The target was an S-protein homolog from Papaver, with the sequence: MGSFKFKLFLIIMATSNVGVTLVDGGIIFDTITVFVQNDLEHHQPLSIHCQSRDDDLGEHKLAHRQDFHWSFRNHIFQRTRFWFSMLWKDSAGKLVHGNFDIYRSRRDWSLCKDNCYWSIRESGWYLYHKDGKGLHFMYKWPSN

The starting binder was a 112-residue nanobody: EVQLVESGGGLVQAGGSLRLSCVASGITRSLILMAWYRQPPGNERDWVATIFGSSTYYADSVKGRFTVSRDNAKNTLYLQMNSLEPEDTATYYCWDQTYNIWGQGTLVTVSS

Co-folded model of the target and the binder:
């Protein structure tokens, strides 16, 4: 069961939107915003491509400290998933890449509520806690 | 079930060309990052080329001679191999990151 939130501060990428509350005794639509930031320590560009079952958010190339973000509405009983394919070059020119779920409704509710901030680093993929209490290590880059 | 099937391998003289294909079937997610690897006889599998969306990447040993491309409507990855050398002799494998699966390979033999 999600909570009602209306985030006017945030940039809208894939959609123009408004949070909607269904008021019939506890059904709430949440608007979720996810941010994915390139925090690669040697300032390499990061290539990303985000998808869900129904949406393709496209290919983007992030410079150091740039983020990609999008918002979507999260309904109760839906199992919303977004996944990213990512690629960058290390200092030796070797390709580093991974494909992981960046948002999964059940997993991420306990870690971030309606604003999920990801830091993509050379050591792996990190998610900031909802309380602002530092980072949660989520994924290691696969060995290729 | 998701499968990758390579084809187009064979025997070719040095300086010749071949085009390899890798057909993906049974997919329910779009394929974003795909790659070609090769395994020379008696050696480890080596990276050859990667396609990520509209970007392509190549191992130094094949740059300028090989071109990776794909046709998303056919779910097919291609490797155009030109100016083939005997050192290019290997079993060529297609790999997909989304499903983390390999094809069965197709043998390329380059004769002197």
């Amino acid at each position: 069961m999600g909570s009602f939130k209306f985030k006017l501060f945030l940039i809208i990428m894939a959609t123009s939107n408004v949070g909607v509350t269904l008021v019939d005794g506890g059904i709430i639509f949440d608007t979720i915003t996810v941010f994915v930031q390139n925090d690669l320590e040697h300032h390499q560009p990061l290539s990303i491509h985000c998808q869900s079952r129904d949406d393709d958010l496209g290919e983007h190339k992030l410079a150091h400290r740039q983020d990609f973000h999008w918002s979507f509405r999260n309904h109760i009983f839906q199992r919303t998933r977004f996944w990213f394919s990512m690629l960058w070059k290390d200092s030796a020119g070797k390709l580093v890449h991974g494909n992981f779920d960046i948002y999964r409704s059940r997993r991420d509710w306990s870690l971030c509520k309606d604003n999920c901030y990801w830091s993509i680093r050379e050591s792996g993929w990190y998610l900031y806690h909802k309380d602002g209490k530092g980072l949660h290590f989520m994924y290691k880059w696969p060995s290729n | 079930e998701v499968q990758l099937v390579e084809s187009g391998g064979g025997l070719v003289q040095a300086g010749g060309s071949l085009r390899l294909s890798c057909v993906a079937s049974g997919i329910t997610r779009s394929l974003i990052l795909m790659a070609w690897y090769r395994q020379p006889p008696g050696n480890e599998r080596d990276w050859v080329a990667t396609i990520f969306g509209s970007s392509t990447y190549y191992a130094d040993s094949v740059k300028g001679r090989f071109t990776v491309s794909r046709d998303n409507a056919k779910n097919t990855l291609y490797l155009q191999m030109n100016s083939l050398e005997p050192e290019d002799t290997a079993t060529y494998y297609c790999w997909d990151q989304t499903y983390n699966i390999w094809g069965q390979g197709t043998l390329v033999t380059v004769s002197s």

The site lay mainly on the target's β-strands, where hydrophobic Trp83, Leu87 and Leu95 were accompanied by polar residues such as His49, Gln51, Ser85 and His97. Residues are numbered sequentially along each chain, without an antibody numbering scheme. All structures and effects on binding came from computational prediction, and none was measured.

The first mutant changed threonine 50 to isoleucine in CDR2 and was predicted to impair binding. Threonine had rested against target Leu95, whereas isoleucine only grazed target Leu87, Leu95 and His97. The extra hydrophobic bulk apparently did not translate into a closer fit.

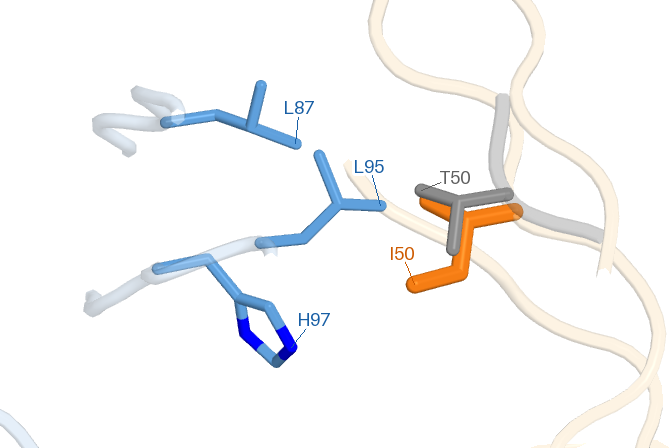
Threonine 50 to isoleucine near target Leu87, Leu95 and His97, with the old side chain in gray, the new one in orange and target residues in blue. Each close-up shows one of several predicted models, with close polar atoms joined by dashes; a bond that most other predictions lack is treated as absent in the text.

Changing phenylalanine 52 to leucine, also in CDR2, left predicted binding about the same. The ring had covered target Ser47 to His49, Glu59 and Ser85 to Leu87. With leucine, the nanobody adopted a different pose, in which this residue met target Phe35, Asn115 and Tyr117. The tie therefore did not show that leucine could fill the ring's place, and phenylalanine was retained.

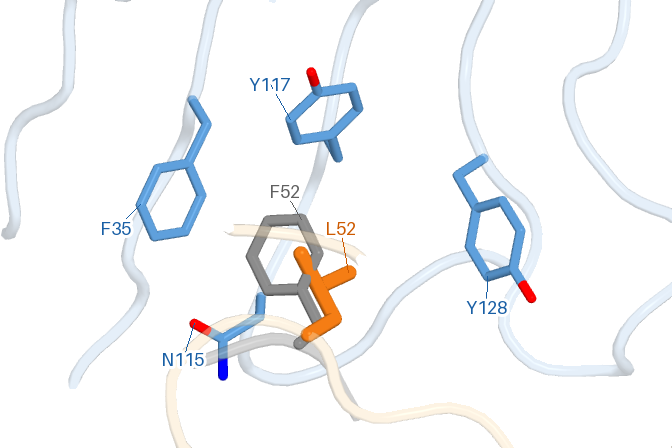
Phenylalanine 52 to leucine near target Phe35, Asn115 and Tyr117, with the old binder laid onto the new pose.

Two CDR1 changes, arginine 29 to isoleucine and leucine 33 to glutamate, were together predicted to destabilize the complex severely. Arg29 had lain against target Trp83, and Leu33 against target Leu87 and His97, but the mutant could not be placed reliably. Burying a carboxylate beside a leucine may have been costly, although neither change was tested alone.

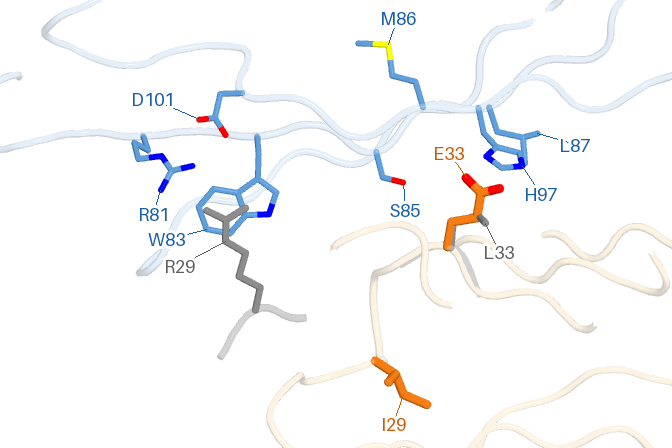
Arginine 29 to isoleucine and leucine 33 to glutamate, laid onto the earlier pose near target Arg81, Trp83, Leu87 and His97.

Serine 30 to valine in CDR1, combined with phenylalanine 52 to leucine, was predicted to diminish binding greatly, and no dependable pose emerged. Valine lacked the hydroxyl with which serine had hydrogen bonded to target Gln51. Since the leucine alone had been roughly neutral, the loss pointed to valine or to the combination.

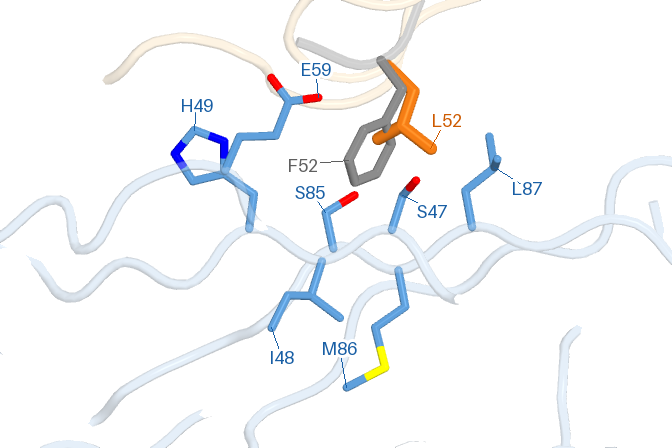
Phenylalanine 52 to leucine, laid onto the earlier pose near target His49, Glu59 and Leu87.

A mutant pairing arginine 29 to glycine with phenylalanine 52 to methionine was predicted to impair binding sharply. Its pose was uncertain, but it had given up both the side chain lying on target Trp83 and the broadly packed ring, which flexible methionine may have imitated poorly.

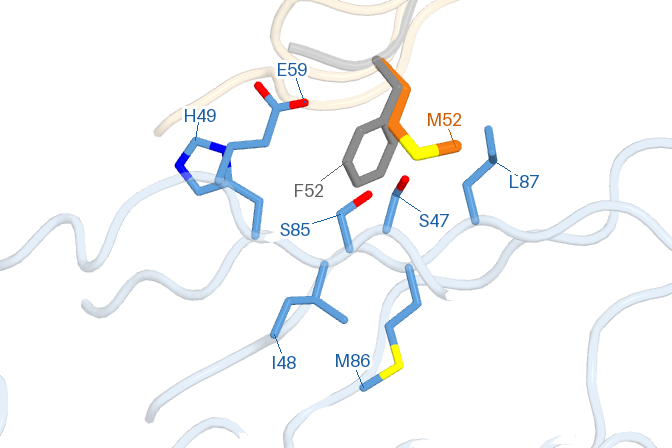
Phenylalanine 52 to methionine, laid onto the earlier pose near target His49, Ser85 and Leu87.

Serine 30 to arginine, together with tryptophan 95 to threonine in CDR3, was predicted to destabilize the complex markedly. The changes removed the hydroxyl bonded to target Gln51 and the indole resting on target His97. Without a credible pose or separate mutants, their contributions could not be distinguished.

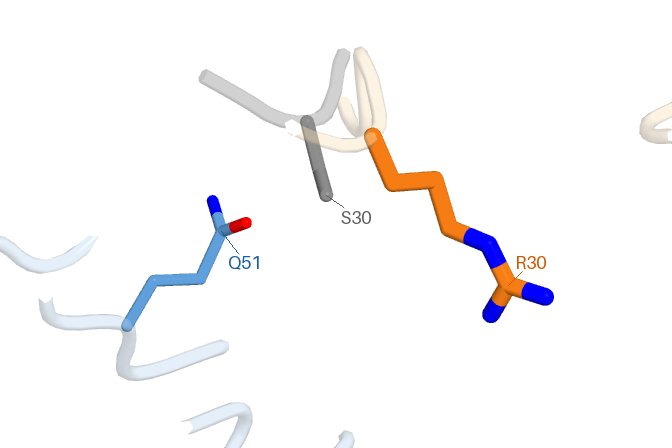
Serine 30 to arginine beside target Gln51.

Changing isoleucine 32 to proline in CDR1 was predicted to improve binding. Proline kept isoleucine's packing against target His49 and Ser85 but not against target Gln51, which gained a hydrogen bond to the backbone of binder Ser30. Because proline restricts the backbone, it may have held the loop in a shape suited to that bond. This mutant became the best design so far.

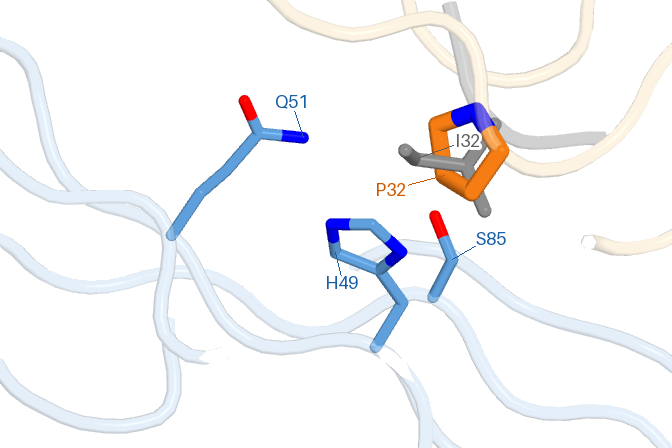
Isoleucine 32 to proline beside target His49, Gln51 and Ser85.

On that background, arginine 29 to leucine with phenylalanine 52 to tyrosine was predicted to diminish binding severely. No reliable pose showed whether leucine could take over the contact with target Trp83. Tyrosine preserved the ring, but its hydroxyl may have been hard to accommodate in such close surroundings, a possibility the double mutant could not settle.

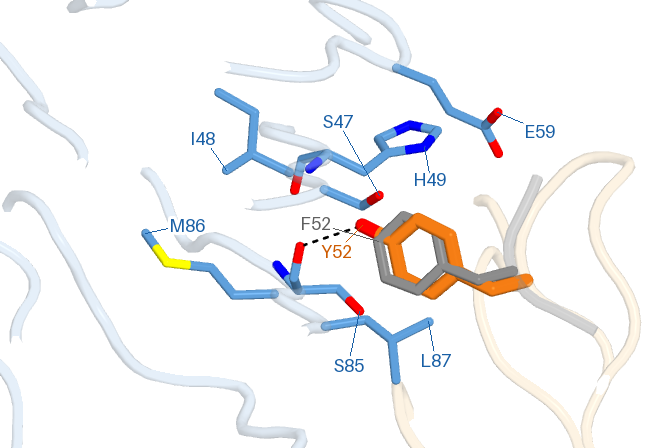
Phenylalanine 52 to tyrosine among target Ser47, His49, Glu59 and Leu87.

Glutamine 97 to histidine in CDR3 was predicted to impair binding greatly, leaving the pose unresolved. The glutamine had hydrogen bonded to target Ser85, His97 and the backbone of Gly98, while touching target Asn99. A rigid imidazole probably could not reproduce the reach and bonding geometry of the amide.

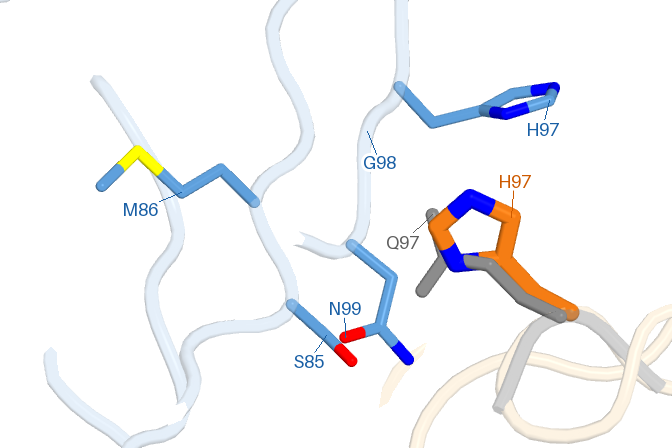
Binder glutamine 97 to histidine near target Ser85, His97, Gly98 and Asn99.

In CDR2, tyrosine 57 to arginine was predicted to destabilize the complex strongly. Tyrosine had lain across target Leu87, Lys89 and Leu95, whereas the mutant found no convincing placement. A positive charge presumably suited neither the leucines nor the lysine.

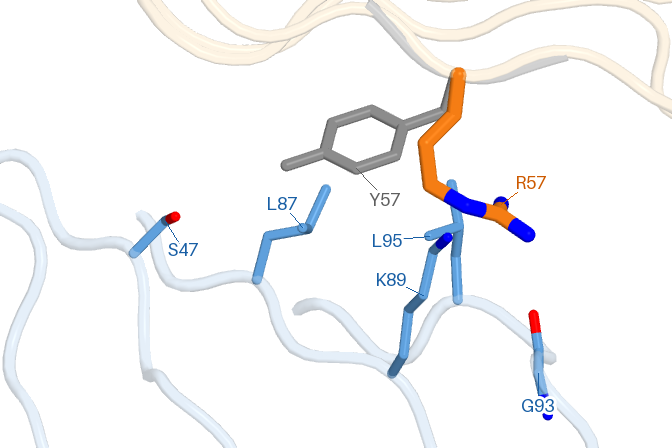
Tyrosine 57 to arginine, laid onto the earlier pose near target Leu87, Lys89 and Leu95.

Glycine 53 to arginine, in the same loop, was predicted to diminish binding steeply and gave no trustworthy pose. Glycine had only brushed target Glu59. Although arginine could in principle pair with that carboxylate, the loop may have needed glycine's small size or backbone freedom.

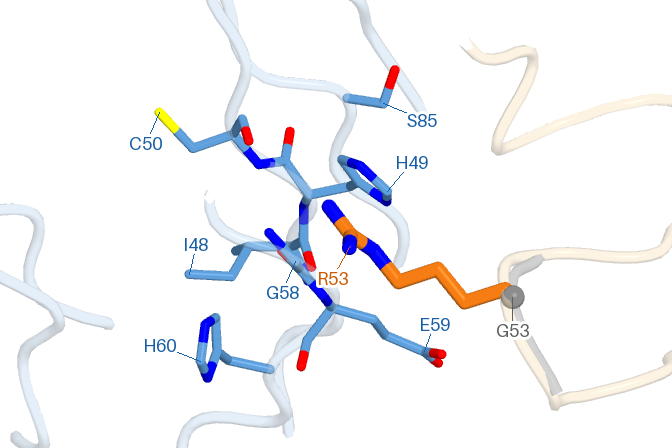
Glycine 53 to arginine, laid onto the earlier pose near target His49, Glu59 and His60.

The change of serine 30 to lysine was predicted to boost binding. The backbone hydrogen bond to target Gln51 persisted, while serine's bond to target Asp56 gave way to packing against target His49, Gln51 and Asp56. The longer side chain probably covered more surface, and its charge may have complemented the aspartate, although no salt bridge was seen. Lys30 was carried forward with Pro32.

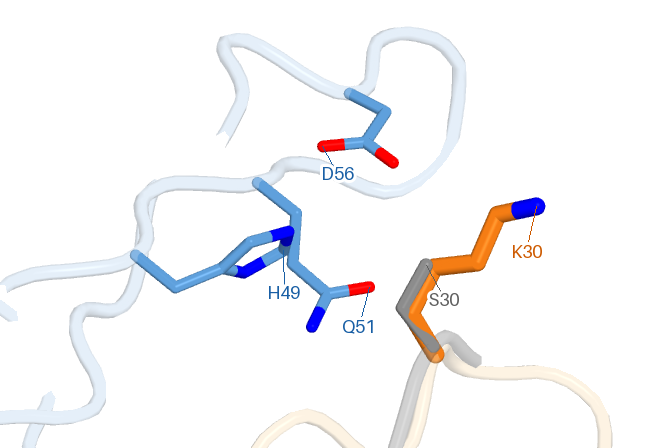
Serine 30 to lysine beside target His49, Gln51 and Asp56.

Arginine 29 to threonine and threonine 50 to leucine were jointly predicted to stabilize the complex. Thr29 still touched target Trp83 but no longer held a positive charge near target Arg81. Leu50 packed against target Leu87 in place of Leu95, perhaps fitting where the differently branched isoleucine had not, while binder Lys30 lost its packing on target Gln51. Either change could have supplied the gain, and both entered the best design so far.

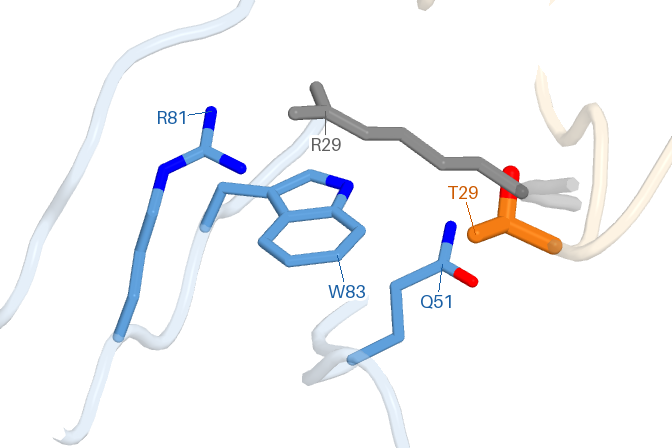
Arginine 29 to threonine near target Gln51, Arg81 and Trp83.

Combining threonine 29 to glycine with proline 32 to threonine was predicted to impair binding. Glycine lost the contact with target Trp83 and scarcely reached target Gln51, and binder Phe52 no longer packed against target Glu59. Thr32 kept proline's contacts and added hydrogen bonds to target His49 and Gln51, but these apparently did not offset the lost packing or a more flexible loop.

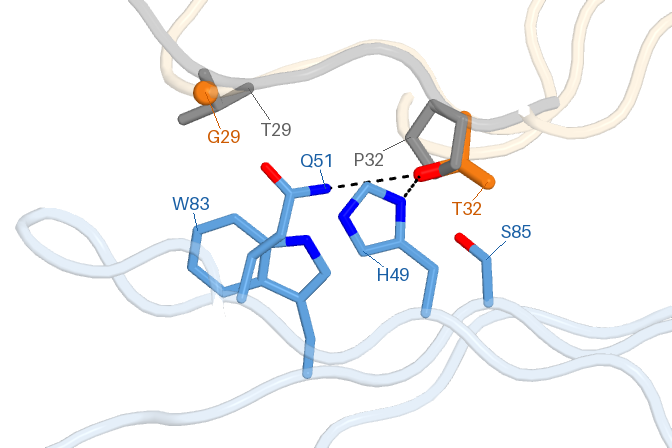
Threonine 29 to glycine and proline 32 to threonine near target His49, Gln51, Trp83 and Ser85.

Tyrosine 57 to proline was predicted to diminish binding greatly. Proline still met target Leu95 but no longer reached target Leu87 or Lys89, and it may also have distorted the local backbone.

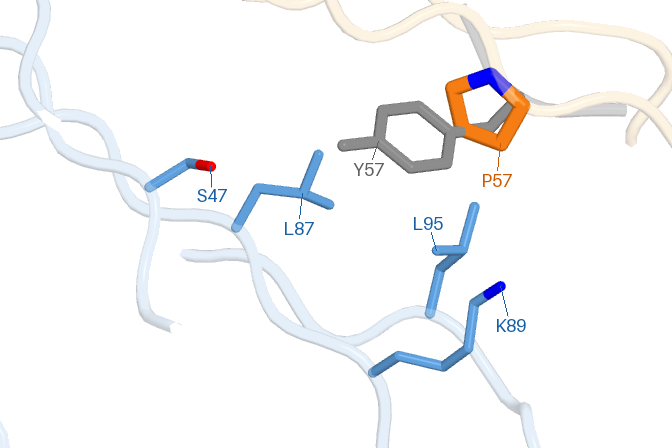
Tyrosine 57 to proline near target Leu87, Lys89 and Leu95.

The best design overall carried Thr29, Lys30, Pro32 and Leu50. Its interface was modelled with confidence, and it was predicted to bind far better than the starting nanobody. Its sequence was: EVQLVESGGGLVQAGGSLRLSCVASGITTKLPLMAWYRQPPGNERDWVALIFGSSTYYADSVKGRFTVSRDNAKNTLYLQMNSLEPEDTATYYCWDQTYNIWGQGTLVTVSS

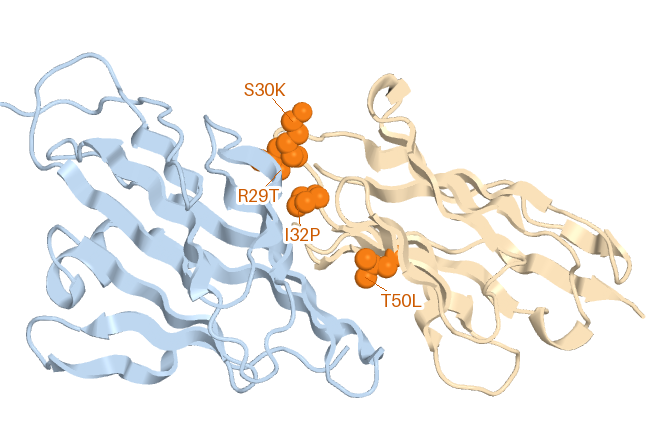
The final complex, with the target in pale blue, the binder in pale orange and side chains that differ from the start as orange spheres.

Taken together, the predictions favored a binder that covered the target's strands with aromatic and aliphatic side chains. Binder Phe52 spanned the surface from target His49 to Leu87, Tyr57 lay across target Leu87, Lys89 and Leu95, and Trp47 and Leu50 added packing on those leucines. Binder Leu33 and Trp95 rested on target His97, where Gln97 supplied hydrogen bonds. In CDR1, the predictions favored proline at 32, lysine at 30 near target Asp56 and, less certainly, an uncharged side chain at 29 that still reached target Trp83.

They disfavored arginine at binder positions 53 and 57, proline at 57, histidine at 97 and isoleucine at 50. Every mutant that replaced Phe52 either shifted its pose or, with a second change, fared far worse, so the predictions favored keeping this ring and refining the contacts around it.